Client: The target is the YgjP-like metallopeptidase domain-containing protein from Bacillota bacterium: MDELAKNSDRIIINPNDLELLKKQGLPIKVIPPQTINELFEKRKEIIRDVLIKWYIARASKIVRQRVNRYCKLMDLFPKEVIIKDQKKRWASCSKDGTLRFNWRISMAPISIVDYIVVHELCHLKIKNHSTDFWKLVSIALPDYQKRRDWLKNNIGIFRL

The starting minibinder is: MFRELDENFTEEVFERYFEAALSYLEKGEKEKGFQALHVLFYLRRYHAGEKGISKPTPEYFDEEALEALEAVMEKAEEEQ

Modelled complex:
């Protein structure tokens, strides 16, 4: 990698560094500097958008990794795993065995992602939230209630 | 290190560590920069009083994120 490429990777306030932010996969327009305060606020917005892209990529990587681990452990195998954007649900399990996960779950700690994954894997076998369903969850995650409570108390983290 | 940051968290402290995290992005150490930003933005939102955000503990974040945060804090301290 040449020296000019190293220098072009720096994130700074002026429009010439927006090329680095484009490397993060965001469609970013050139933003001329106006005032120092406006530049700080715009920089935070740009970084927030880049962080969202990182969360989306992280979701695909981590969720597939965790599904692969737990499906083997639990002997429950989905037909397909899809990462998508949905506003009202963290995950779902369709009748055909397709698991769908909201990319926003990647904002949560890995132990919470594990809970969400295990919960949906269990739906491959038990469709309702019966006593038997929670027994199945508890076999993989004996502390699942702590993780469920955390998720209930931390719903705001997903509104980035 | 995490507890100290949390207990002394201000907007000025956030801005300092935010700049250090950005420098890792500039160097091409993207995962380290993003892992640190992940922690920093959570703490900022918690201290801003956003609803539905509980006080995080170190166990909330995986080891990679905490290592990235530590690196960012250390880098920021060297630049003072």
């Amino acid at each position: 990698m040449d020296e000019l490429a190293k220098n072009s990777d720096r994130i700074i306030i002026n429009p010439n560094d927006l090329e680095l932010l484009k490397k993060q996969g965001l469609p970013i327009k050139v933003i001329p500097p106006q005032t120092i305060n406006e530049l700080f606020e715009k920089r935070k917005e740009i970084i927030r958008d880049v962080l969202i892209k990182w969360y989306i990529a992280r979701a695909s990587k981590i969720v597939r990794q965790r599904v692969n681990r737990y499906c083997k452990l639990m002997d429950l195998f989905p037909k397909e795993v899809i990462i998508k954007d949905q506003k009202k649900r963290w995950a779902s399990c369709s009748k055909d065995g397709t698991l769908r996960f909201n990319w926003r779950i990647s904002m949560a700690p890995i132990s919470i992602v594990d809970y969400i994954v295990v919960h949906e894997l269990c739906h491959l076998k038990i469709k309702n939230h019966s006593t038997d369903f929670w027994k199945l969850v508890s076999i993989a995650l004996p502390d699942y209630q702590k993780r469920r409570d955390w998720l209930k108390n931390n719903i705001g983290i997903f509104r980035l | 290190m995490f507890r100290e940051l949390d207990e002394n968290f201000t907007e000025e402290v956030f801005e300092r560590y935010f700049e250090a995290a950005l420098s890792y992005l500039e160097k091409g150490e993207k995962e380290k920069g993003f892992q640190a930003l992940h922690v920093l933005f959570y703490l900022r939102r918690y201290h801003a009083g956003e609803k539905g955000i509980s006080k995080p503990t170190p166990e909330y974040f995986d080891e990679e994120a905490l290592e990235a945060l530590e690196a960012v804090m250390e880098k920021a301290e060297e630049e003072q």

Consultant: All structures and effects on binding here are model predictions, with no assay behind them.

Client: Is E19D, in the binder's second helix, an improvement or a regression?

Consultant: Neither; it is predicted to perform on par. Aspartate is shorter than glutamate but keeps the salt bridge to target R43, so either acid seems to serve. The starting design stays.

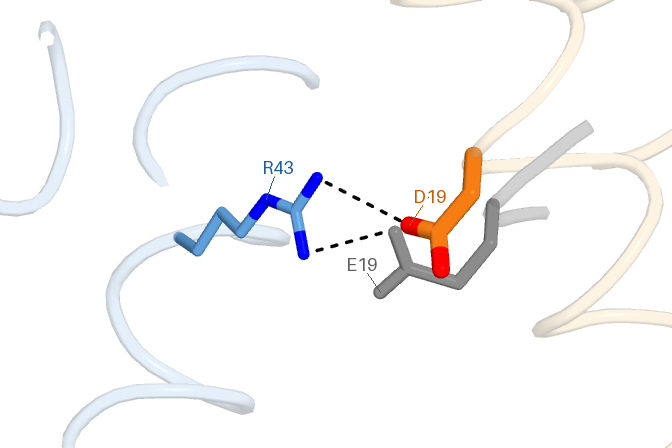
E19D beside target R43, with the old side chain gray, the new one orange and target residues blue. Throughout, dashed lines are the polar contacts of just the one model drawn; only those that persist from model to model count as bonds in the text.

Client: What's the verdict on L22R, in the same helix?

Consultant: Neutral, with predicted binding unchanged. Arginine's long stem takes over leucine's contact with target I47, though its charge sits near target R43. Binder L37 gains contact with I47, and binder K51 a backbone hydrogen bond to target R159. These effects may cancel, and L22 stays.

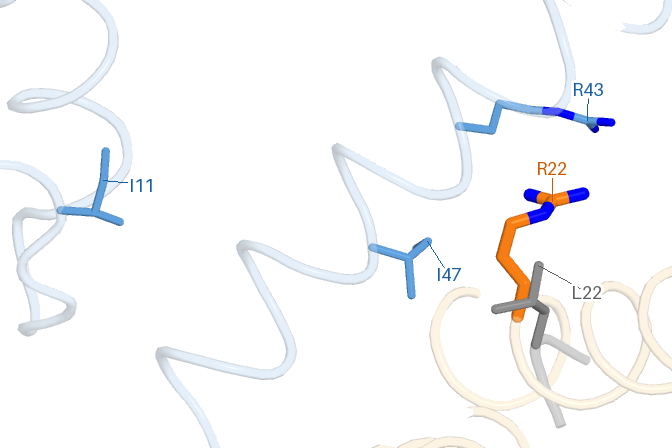
L22R with target I11, R43 and I47.

Client: Is the L37Q variant, altered in the third helix, a stronger binder than the best design so far?

Consultant: No, it is predicted to be far weaker, and the model cannot place it reliably. Leucine only grazes target I47 and L51, too little to explain this. It may support the binder's own hydrophobic packing, which polar glutamine would upset. L37 stays.

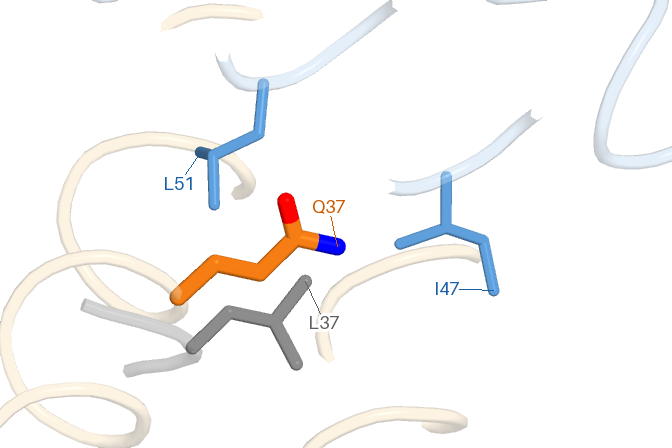
L37Q with target I47 and L51.

Client: Does E31A, also in the third helix, do anything to binding?

Consultant: Yes, it weakens predicted binding. Glutamate lies against target W54 and hydrogen-bonds to it, while alanine makes no lasting contact. Binder H38 also loses W54, and binder D62 its salt bridge to target R58. E31 probably helps seat this region, and it is kept.

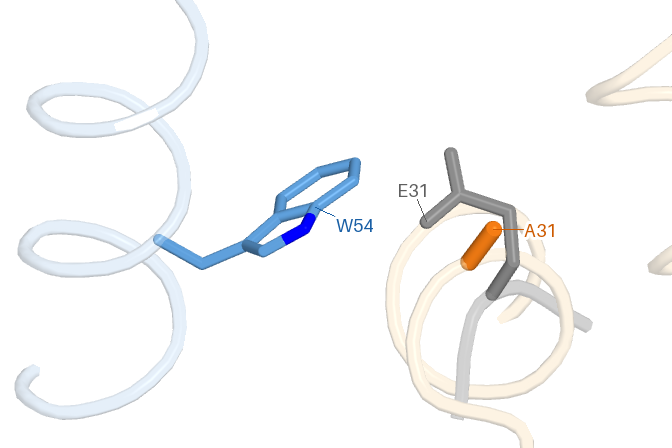
E31A with target W54.

Client: With I53Q, in the loop after that helix, would the binder hold the target more firmly?

Consultant: No, about as firmly as before, in the model. Isoleucine brushes target N153, N154, G156 and I157; glutamine brushes just G156 and I157. Binder E31 and G52 lose hydrogen bonds to target W54 and G156, and binder H38 slips off W54, at no evident cost. I53 stays.

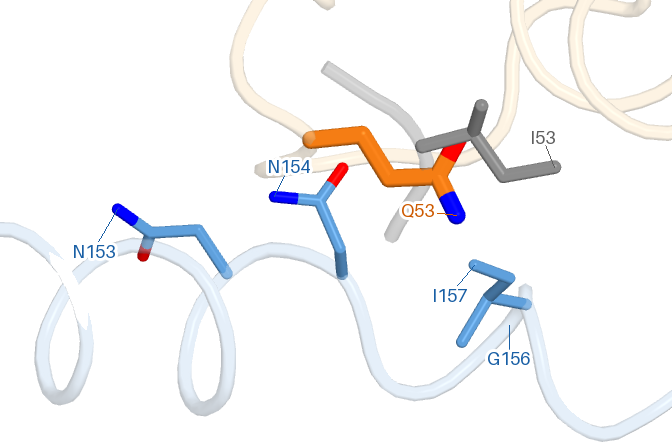
I53Q with target N153, N154, G156 and I157.

Client: Does S54A, next along the loop, weaken binding?

Consultant: No, predicted binding looks unaffected. Serine hydrogen-bonds to target N154 through both backbone and side chain, whereas alanine merely skims N153 and N154. Those bonds may be worth little more than bonds to water. S54 remains.

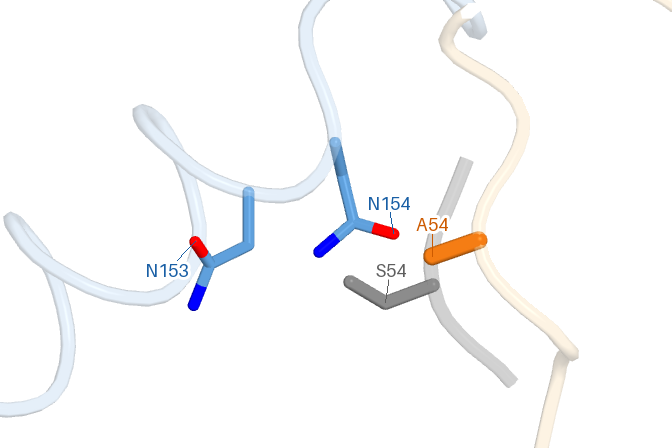
S54A with target N153 and N154.

Client: Is the loop replacement D62K an improvement or a regression?

Consultant: A predicted regression. Aspartate forms a salt bridge with target R58, and lysine puts a positive charge there instead. It gains contact with target I110, but binder H38 loses target W54. Repulsion is a plausible cause, and D62 is kept.

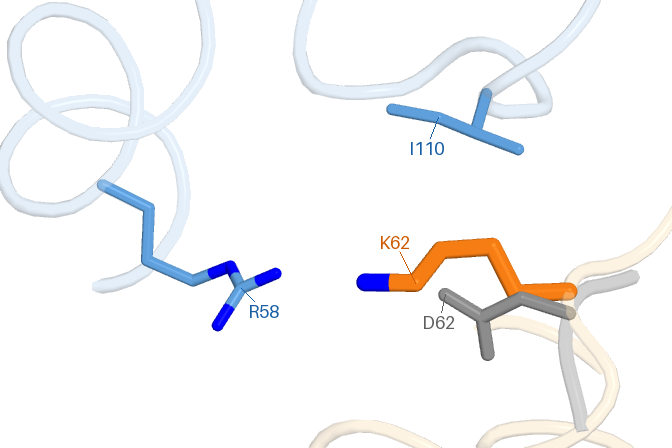
D62K with target R58 and I110.

Client: What's the verdict on E26R, in the second helix?

Consultant: Neutral in the prediction. Neither side chain engages the target consistently. Binder Y42 and Y60 pick up target W150 and I112 respectively, while binder D62 loses its bridge to target R58. That suggests the bridge can be spared, although a like charge there seems costly. E26 stays.

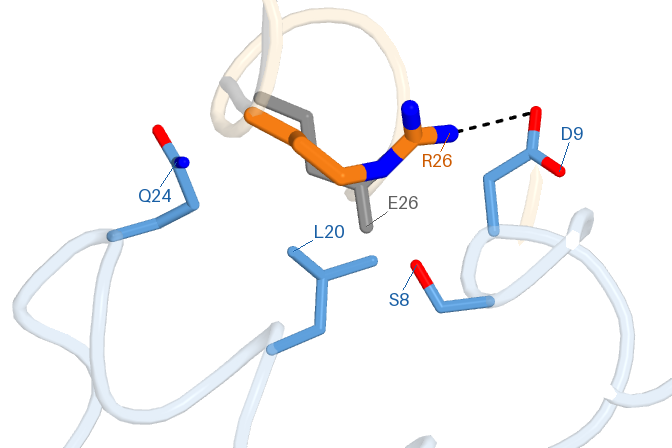
E26R with target S8, D9, L20 and Q24, the old binder laid onto the new pose.

Client: Is the L37D variant a stronger binder than the best design so far?

Consultant: No, it is expected to be far weaker, with no dependable placement on the target. As with glutamine, losing leucine's light touch on target I47 and L51 hardly accounts for it. Both results suggest this third-helix position needs a nonpolar side chain, perhaps for the fold. L37 stays.

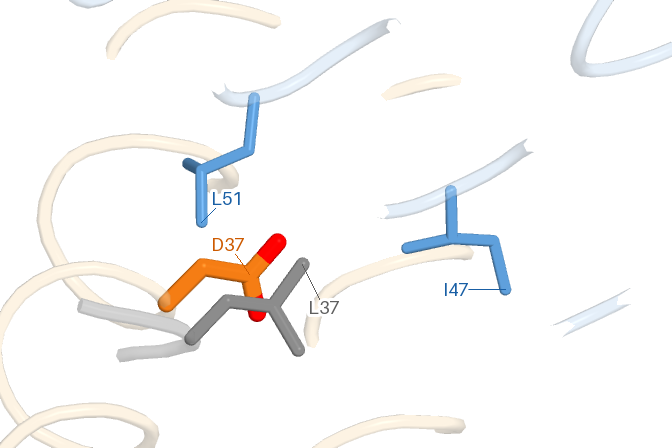
L37D with target I47 and L51.

Client: Does Y42W, further along that helix, do anything to binding?

Consultant: Yes, it strengthens predicted binding. Tyrosine hydrogen-bonds to target N154 and rests on I157. Tryptophan gives up the bond but spreads across target P109, W150 and I157, and binder Y60 gains a hydrogen bond to W150. The broader ring probably covers this nonpolar patch better. This becomes the best design so far.

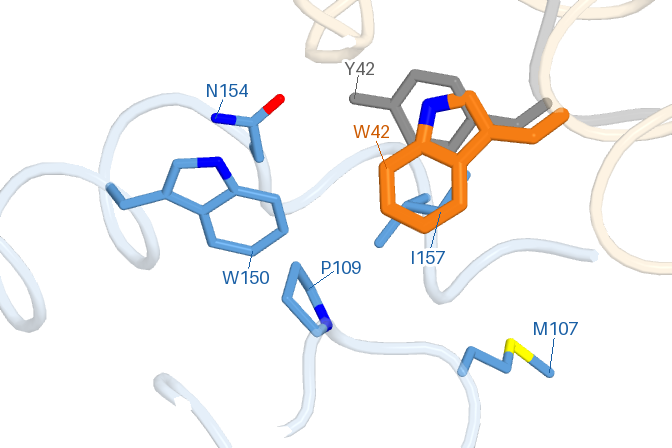
Y42W with target M107, P109, W150, N154 and I157.

Client: With Y60F added in the loop, would the binder hold on more firmly?

Consultant: No, the predicted hold is about the same. Phenylalanine stays against target W150 but lacks the hydroxyl to bond with it, and loses target P109, as does binder W42. Binder G52 gains a backbone hydrogen bond to target I155. The ring seems to suffice, but Y60 is retained.

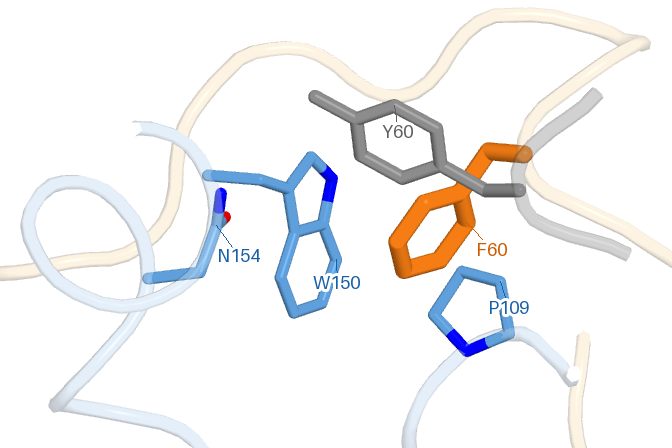
Y60F with target P109, W150 and N154.

Client: Does R44K, in the binder's third helix, weaken binding?

Consultant: No, it is predicted to strengthen it. The arginine forms a salt bridge with target E41 but also presses against the target's own K44, a like charge. The new lysine has no persistent contact, and binder F14 and F18 also leave target K44. Relief of repulsion may outweigh these losses, though the contacts don't settle it. R44K joins Y42W in the best design so far.

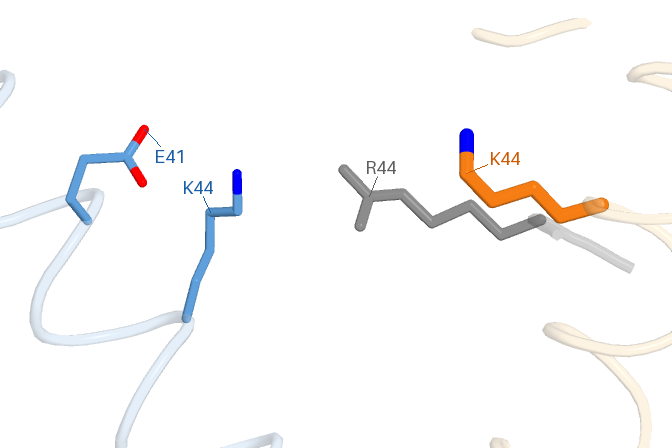
Binder R44K with target E41 and K44.

Client: Is L22I, back in the second helix, an improvement or a regression?

Consultant: Neither, by prediction. Isoleucine meets target I47 as leucine does, and binder E26 gains a hydrogen bond to target N16. Given the arginine result too, a stretch of hydrocarbon seems enough here. L22 stays.

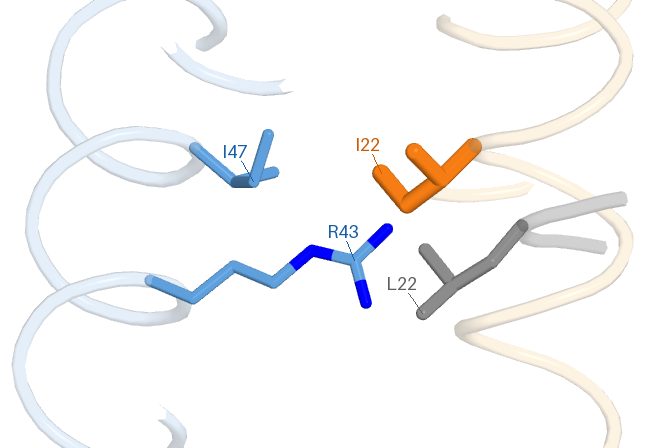
L22I with target R43 and I47.

Client: What's the verdict on F34W, in the third helix?

Consultant: Unfavourable, with much weaker predicted binding. Both rings lie against target V50, L51 and W54, and binder H38 loses target M107. That hardly explains so large a drop; tryptophan may be too bulky for a site that phenylalanine already fills. F34 is kept.

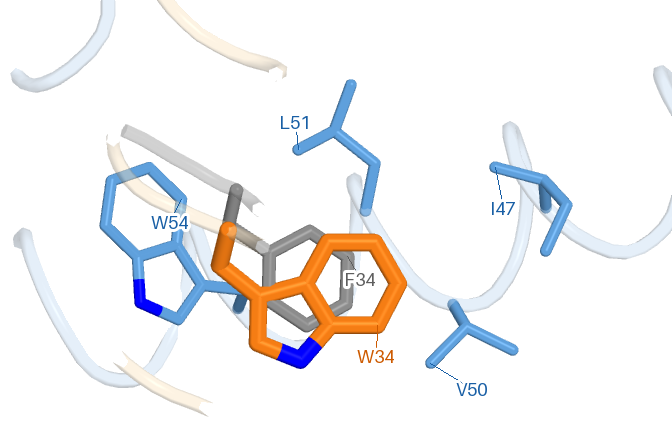
F34W with target I47, V50, L51 and W54.

Client: Is the E15F variant, altered in the second helix, a stronger binder than the best design so far?

Consultant: Yes, far stronger in the prediction. Although E15 pairs with target R43 and K44 in the starting design, it has no stable partner by this step. Phenylalanine nestles among target I28, I36, L39 and F40. The pose shifts, bringing binder F14 and F18 onto F40, and F18 against R43. Burying this hydrophobic surface probably drives the gain. E15F is carried forward with Y42W and R44K.

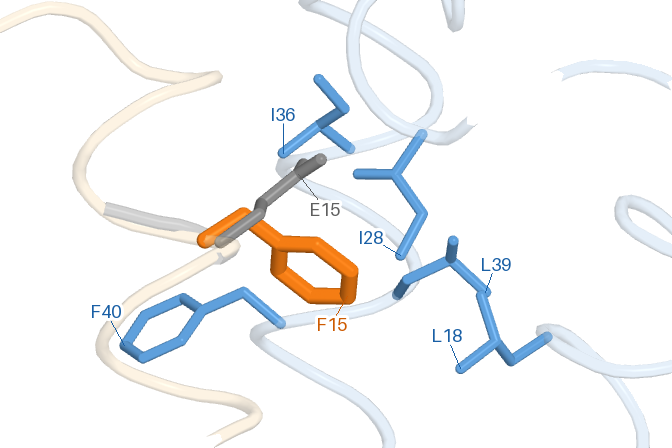
E15F with target L18, I28, I36, L39 and F40, the old binder laid onto the new pose.

Client: Does K27R, in the same helix, do anything to binding?

Consultant: Not really; it is predicted to be neutral. The charge is conserved and neither side chain settles on the target, so K27 stays.

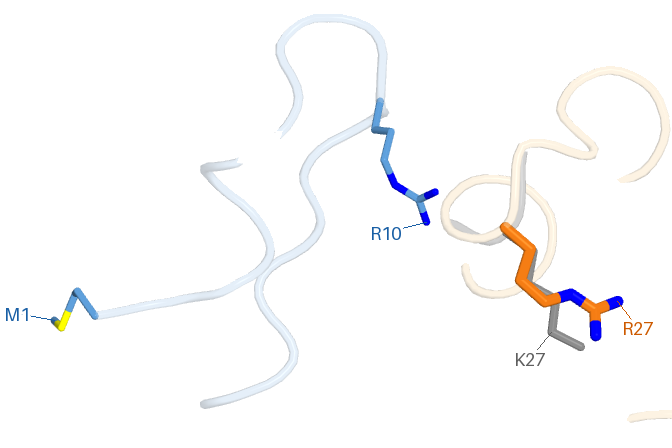
K27R with target M1 and R10.

Client: Which design is best overall?

Consultant: The one with E15F, Y42W and R44K, predicted to bind far better than the start, with a confidently modelled interface: MFRELDENFTEEVFFRYFEAALSYLEKGEKEKGFQALHVLFWLKRYHAGEKGISKPTPEYFDEEALEALEAVMEKAEEEQ

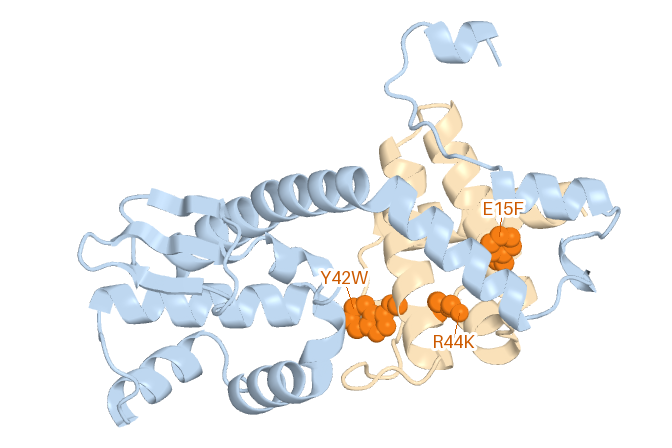
The whole final complex, target pale blue and binder pale orange, with side chains that differ from the start as orange spheres.

Client: What does this target want from a binder?

Consultant: The predictions favour aromatic side chains fitted to its hydrophobic patches. Binder F15, flanked by F14 and F18, covers the region around target F40. Binder F34 sits on target V50, L51 and W54, and binder W42 spans target P109, W150 and I157, with tyrosine or phenylalanine at binder position 60 alongside.

Among polar residues, they favour binder E31 bonding to target W54, and lysine over arginine at binder position 44, where it finally meets target N37 and F40. Binder H38 and R45 hydrogen-bond to target Y55 and the backbone around I157, but neither is varied. Binder positions 19, 22, 26, 27, 53 and 54 tolerate the replacements tried, mostly before the pose shifts.

The things they suggest avoiding in the binder are a polar or charged residue at 37, tryptophan at 34, alanine at 31, and a positive charge at 62 facing target R58.